# Minibinder swaps against a peptidase C39-like domain

The target, a peptidase C39-like domain-containing protein from Chloroflexota: MEPGLGTQFSHIRKLERLKIAVTYRMCGALEELYTFLTAGWPCIASVQTQELPYWNGVNVYHAVVVVGMDATQVYLNDPELPAGPVPVSLRDFDLAWLAQDETYAVISN

The 63-residue starting binder: MKTIDVSIDQIAALIAALDEVERADEPTELIIRDTNGNVMIRRTAGPDLSEVSGEYIPPSQRQ

Predicted structure:
Amino acid sequence: MEPGLGTQFSHIRKLERLKIAVTYRMCGALEELYTFLTAGWPCIASVQTQELPYWNGVNVYHAVVVVGMDATQVYLNDPELPAGPVPVSLRDFDLAWLAQDETYAVISN
Amino acid sequence: MKTIDVSIDQIAALIAALDEVERADEPTELIIRDTNGNVMIRRTAGPDLSEVSGEYIPPSQRQ
Repeated sequence: MEPGLGTQFSHIRKLERLKIAVTYRMCGALEELYTFLTAGWPCIASVQTQELPYWNGVNVYHAVVVVGMDATQVYLNDPELPAGPVPVSLRDFDLAWLAQDETYAVISN
Repeated sequence: MKTIDVSIDQIAALIAALDEVERADEPTELIIRDTNGNVMIRRTAGPDLSEVSGEYIPPSQRQ
């Protein structure tokens, strides 16, 4: 796929034109995601799929929704899977997320 | 009126829907659902984003 197409993750901020609040962050931390999750807000994360084991080495830019997290795993809803949430280790998620500069968005009020 | 109904899980569709709403010649309704299918956000916008209105349903009310 060509880089720089209009489907870039940062384009989610266009929701603000409809008066929808978007928190858009780079260089995030797992603690930040956990804080939003405990408040009831799913986090949309930009990832490189190569680091996600269930992608079997396929490497594309992708967005997943973090819907849960515990001491060992992050729970993802991935639109490419027929069912979710799928667990991945904190290490694997952190690597996939780091590959996209730890970028995430939270859609709120 | 055109209704666009997407899940928060469908980021590419969300982004495309915004471009469609922005360029629409008719009023457009955007519905964003959470991962459980509950309406999270509803917005109605006129052509060129005139008269944006709607509601937001906080997580505490979607249990």

The site combines a helical stretch of the target (Phe9 to Leu18), the following loop (Lys19, Ile20) and a hydrophobic patch including Trp41, Ile44, Ala63 and Ile107, with Asn77 and Asn109 nearby. The binder meets it with its first helix, third and fourth strands, and several loops.

Every structure and binding outcome here is a prediction, not a measurement. Each candidate is built on and compared with the reference, the best design so far.

## Glutamate in place of Asp9

Computed binding is essentially unchanged. The binder's loop residue Asp9 rests against target Asn77, whereas the longer glutamate only grazes Val65, Asn77, Asp78 and Pro79. Binder Thr35 gains a hydrogen bond to Asn77, which may compensate. Asp9 stays.

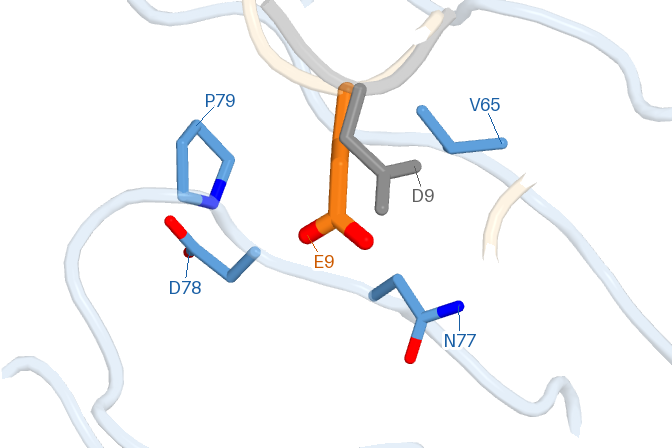
Glutamate in place of Asp9 near Val65, Asn77, Asp78 and Pro79, with the old side chain gray, the new one orange and target residues blue. Only one of the repeated predictions is pictured each time, with dashes for its possible hydrogen bonds; the text counts only contacts that most of the models share.

## Leucine in place of Ile15, glutamine in place of Arg43

The pair scores level with the reference and is not kept. In the first helix, leucine retains isoleucine's contacts with target His11 and Ile12 and adds Thr7. On the third strand, glutamine preserves arginine's hydrogen bond to the backbone of target Leu18 but loses the one to Lys19. Gains and losses may cancel.

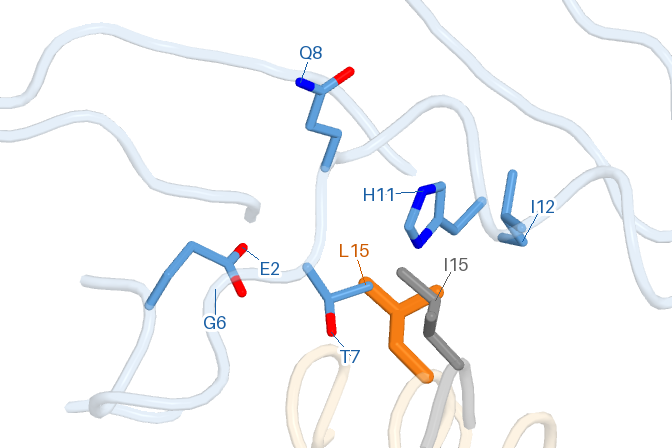
Leucine in place of Ile15, with target Thr7, His11 and Ile12.

## Valine in place of Ile11, aspartate in place of Tyr56

These swaps are predicted to boost binding greatly, and the candidate becomes the reference. Valine, in the first helix, still meets target Ile44 and Ala63 and now also touches Phe9. On the fourth strand, aspartate gives up tyrosine's contacts with target Trp41 and Ser108, keeping Asn109. Smaller side chains may let the binder seat better, but neither swap can be credited alone.

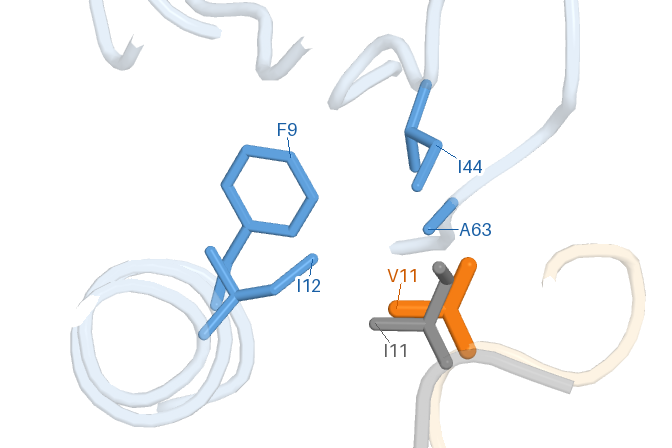
Valine in place of Ile11, with target Phe9, Ile12, Ile44 and Ala63.

## Isoleucine in place of Leu49

Predicted binding holds steady. Leucine in this binder loop lies against target Arg17, and isoleucine reaches Leu18 as well. The two are equal in size and similarly hydrophobic, which probably explains the tolerance. Leu49 remains.

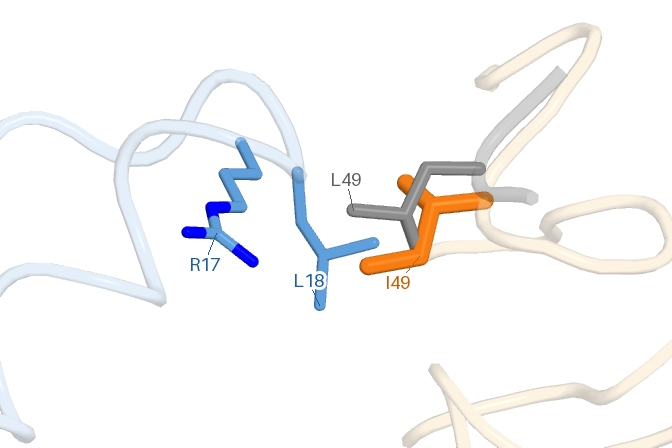
Isoleucine in place of Leu49, beside target Arg17 and Leu18.

## Alanine in place of Val52, glutamate in place of Pro58

Computed binding goes down sharply, so both are dropped. Val52, on the binder's fourth strand, covers target Leu18 and Lys19, while the shorter alanine reaches only Leu18. In the loop, Pro58 skims target Asn109, and glutamate skims Trp41 too. Lost hydrophobic cover is a plausible cause, though the added charge could also contribute.

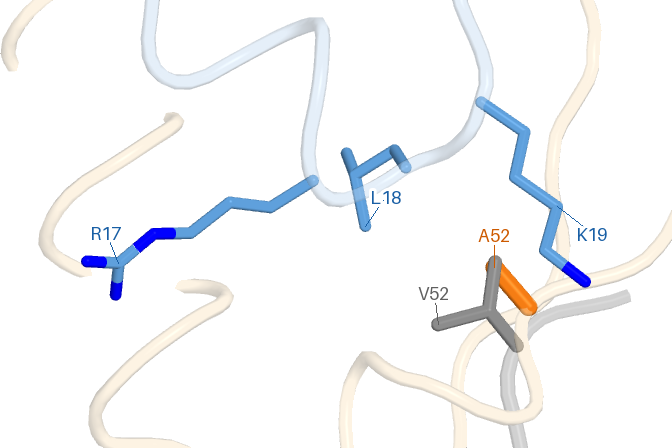
Alanine in place of Val52, near target Arg17, Leu18 and Lys19.

## Serine in place of Pro58

The score shows no real difference, and proline stays. Both residues merely brush target Asn109, so the proline ring seems dispensable. This points toward Val52 in the preceding loss, although serine cannot show how glutamate alone would behave.

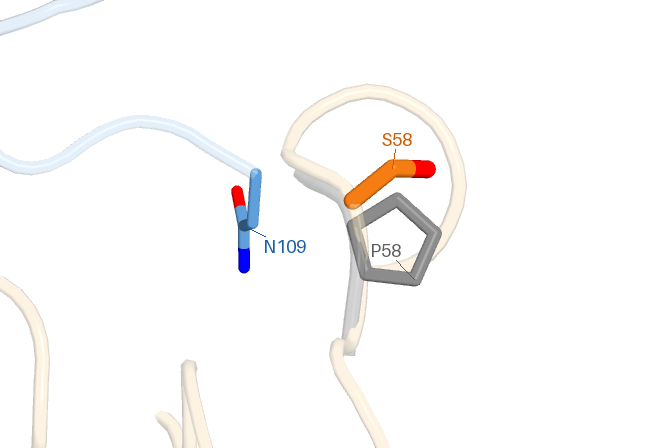
Serine in place of Pro58, next to target Asn109.

## Valine in place of Ala17

This candidate is superior by the score and takes over as the reference. Alanine in the first helix has no lasting target contact, whereas valine reaches target Leu15. Binder Leu14 also gains target Leu15 and Ile107. A fuller hydrophobic cluster probably outweighs the losses, which include binder Leu18's contacts with target Ile12 and Leu15 and a salt bridge from binder Glu22 to Lys14.

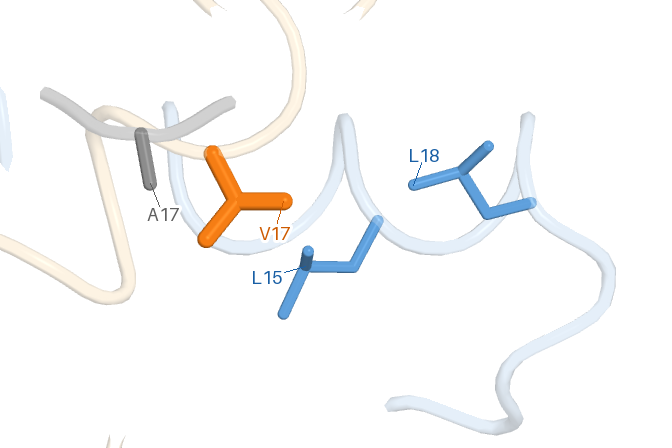
Valine in place of Ala17, with target Leu15 and Leu18.

## Asparagine in place of Gly46

Predicted binding is much stronger, and the swap is carried forward. Neither residue in this binder loop touches the target consistently, and a few contacts elsewhere disappear, including binder Thr35 with target Val67. The contacts do not explain the gain. Asparagine may steady the loop, since it suits turns and is less flexible than glycine.

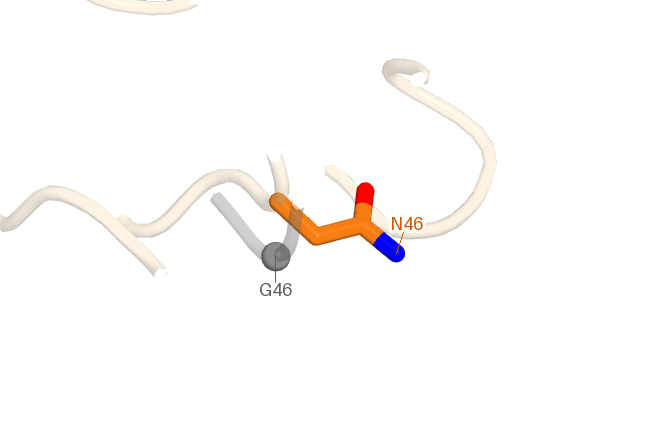
Asparagine in place of Gly46, with no target residue close enough to draw.

## Serine in place of Arg62

Computed binding stays about where it was. Arg62, in the binder's tail, hydrogen-bonds to target Asn109, and serine makes no stable contact. A bond between two chain ends may be too mobile and exposed to be worth much. The reference keeps arginine.

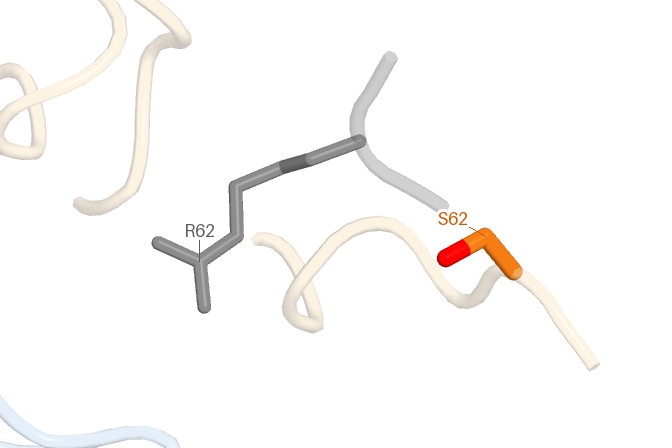
Serine in place of Arg62, with the old binder laid onto the new pose and no target residue near enough to draw.

## Arginine in place of Ala12, lysine in place of Leu18

The candidate is far inferior by the score and is discarded. Both positions lie in the binder's first helix, where Ala12 has no regular target contact and Leu18 nestles against target Lys14, Arg17 and Leu18. The variant cannot be placed reliably, so its contacts are unknown. Lysine would bring positive charge beside two basic residues, but the arginine may share the blame.

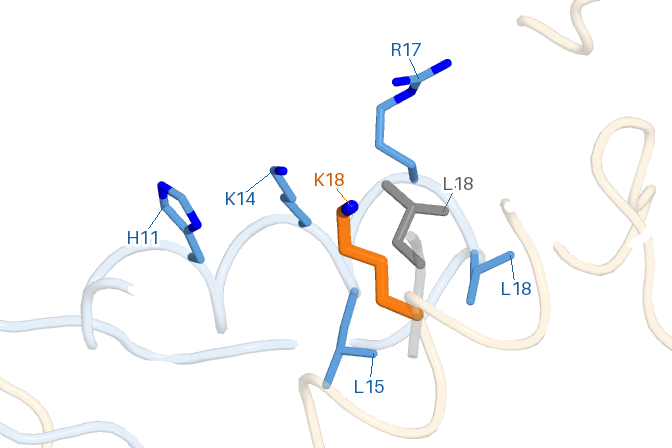
Lysine in place of Leu18, with the variant laid onto the earlier design's pose near target Lys14, Arg17 and Leu18.

## Leucine in place of Ile8, tyrosine in place of Asp56

Together these are predicted to diminish binding greatly, and neither is adopted. Leucine in the binder's early loop keeps target Pro42 and adds Ile107, while tyrosine adds Ser108 to Asn109. However, binder Met40 and Ile57 lose their backbone hydrogen bonds to target Asn109, and binder Ile15 loses Phe9. The bulky ring may displace the strands. That fits the earlier gain with aspartate, but position 56 never changes alone.

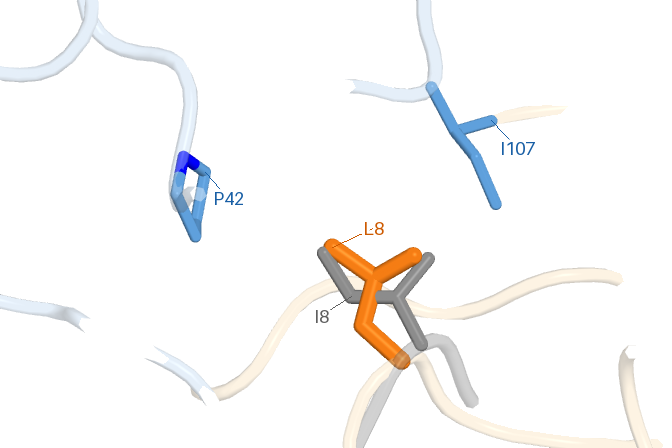
Leucine in place of Ile8, with target Pro42 and Ile107.

## Asparagine in place of Leu30

Predicted binding is much weaker, and Leu30 stays. This residue on the binder's second strand makes only glancing contact with target Leu18 and Ile20, yet the asparagine variant has no dependable docked position. Leucine probably supports the binder's hydrophobic core, where a polar amide would be costly.

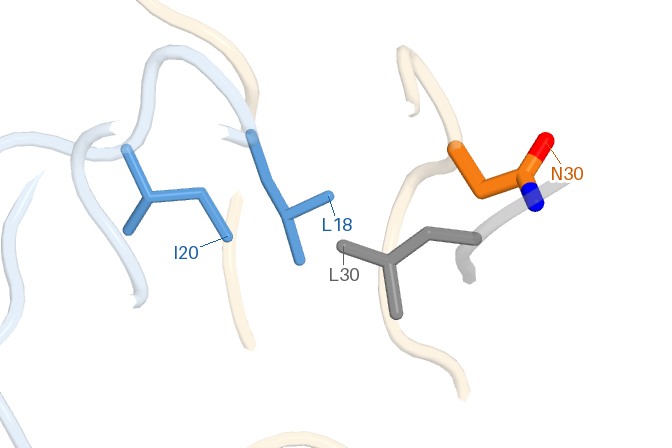
Asparagine in place of Leu30, near target Leu18 and Ile20.

## Aspartate in place of Glu22

Computed binding goes down, so glutamate is retained. From the binder's first helix, Glu22 forms a salt bridge with target Arg17. Aspartate has the same charge but holds no contact, apparently because it is one carbon too short.

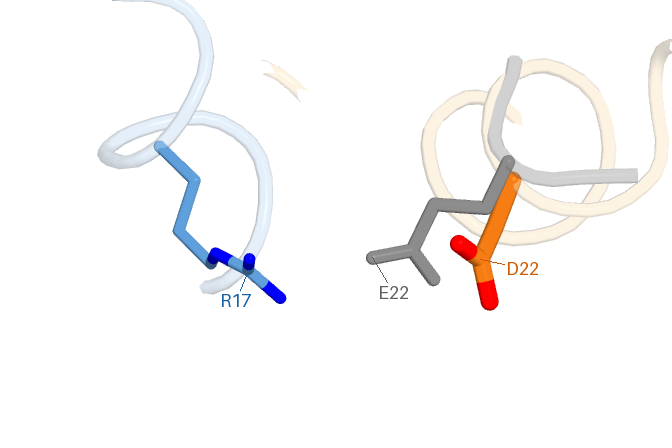
Aspartate in place of Glu22, with target Arg17.

## Methionine in place of Leu14, serine in place of Glu22

By the score this pair is greatly inferior, and the reference stands. In the first helix, binder Leu14 sits against target Leu15 and Ile107, while Glu22 pairs with Arg17. The variant's placement is too uncertain to read contacts from. Serine cannot form a salt bridge, and flexible methionine may fit less snugly, but their effects cannot be separated.

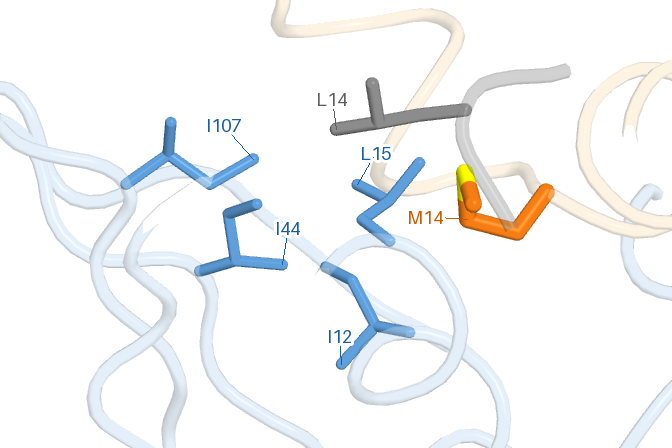
Methionine in place of Leu14, with the variant laid onto the earlier design's pose near target Ile12, Leu15, Ile44 and Ile107.

## Leucine in place of Ile41

Predicted binding hardly moves. Both residues on the binder's third strand lean on target Ile20, suggesting that hydrophobic bulk matters more here than branching. Ile41 is left as it is.

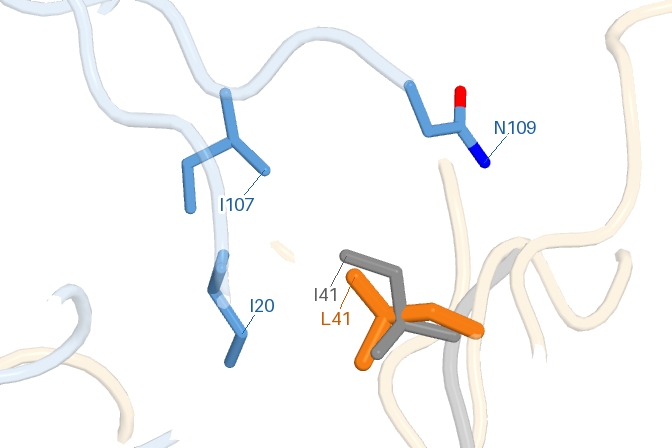
Leucine in place of Ile41, with target Ile20, Ile107 and Asn109.

## Isoleucine in place of Glu22

This swap is predicted to diminish binding severely and is set aside. Isoleucine touches target Arg17 and Leu18 but forfeits the salt bridge. Along the helix, binder Leu14, Ile15 and Val17 lose target Ile107, Phe9 and Leu15, respectively. As with aspartate, the missing bridge is a likely cause, and it may help position the whole helix.

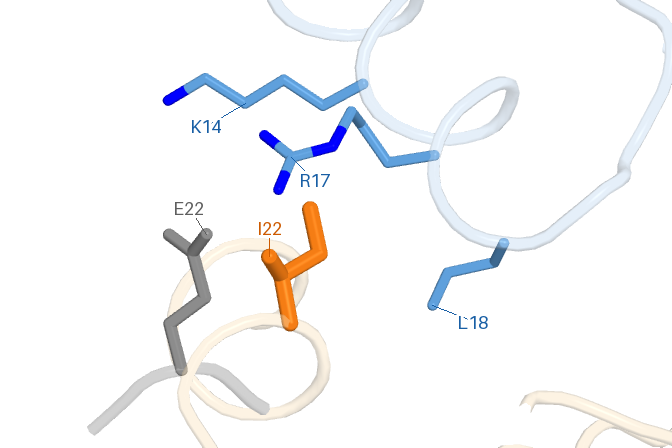
Isoleucine in place of Glu22, near target Lys14, Arg17 and Leu18.

## The best design

The best design carries Val11, Val17, Asn46 and Asp56. Its predicted binding is much stronger than the starting binder's, and its interface is modelled with confidence.

Final sequence: MKTIDVSIDQVAALIAVLDEVERADEPTELIIRDTNGNVMIRRTANPDLSEVSGEDIPPSQRQ

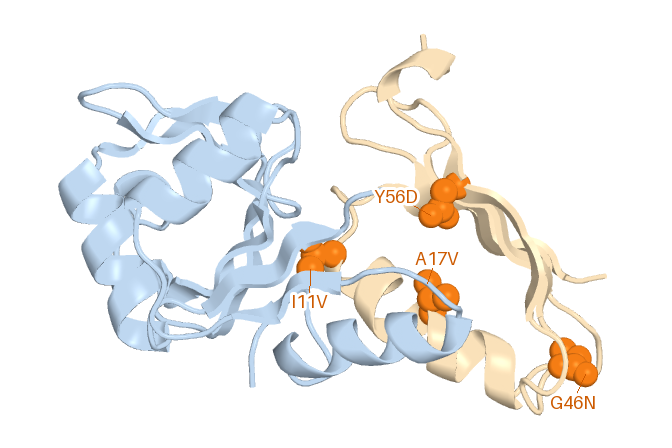
The whole final complex, with the target pale blue, the binder pale orange and side chains that differ from the start as orange spheres.

## What this target wants

The predictions favor an aliphatic face on the binder's first helix: Val11 against target Ile44 and Ala63, Leu14 and Val17 around target Leu15, and Ile15 against target Phe9, His11 and Ile12. Binder Leu18 lies along target Lys14, Arg17 and Leu18. Acidic residues complement this basic stretch, with binder Asp19 pairing with Lys14 and Glu22 with Arg17. Position 22 appears to need both glutamate's charge and its length.

On the strands, the models favor hydrophobic residues at binder positions 40, 41 and 52, facing target Ile107, Ile20 and Leu18. Binder Arg43 and Val52 hydrogen-bond to the target around Lys19, and Met40 and Ile57 make backbone bonds to Asn109. Asparagine is preferred over glycine at 46 despite making no steady contact, while binder positions 9, 41, 49, 58 and 62 tolerate the swaps tried.

The predictions argue against shortening or neutralizing Glu22 and against making Leu30 polar. On the less certain evidence of paired swaps, they also disfavor added positive charge on the first helix, trimming Val52 and a bulky aromatic ring at 56.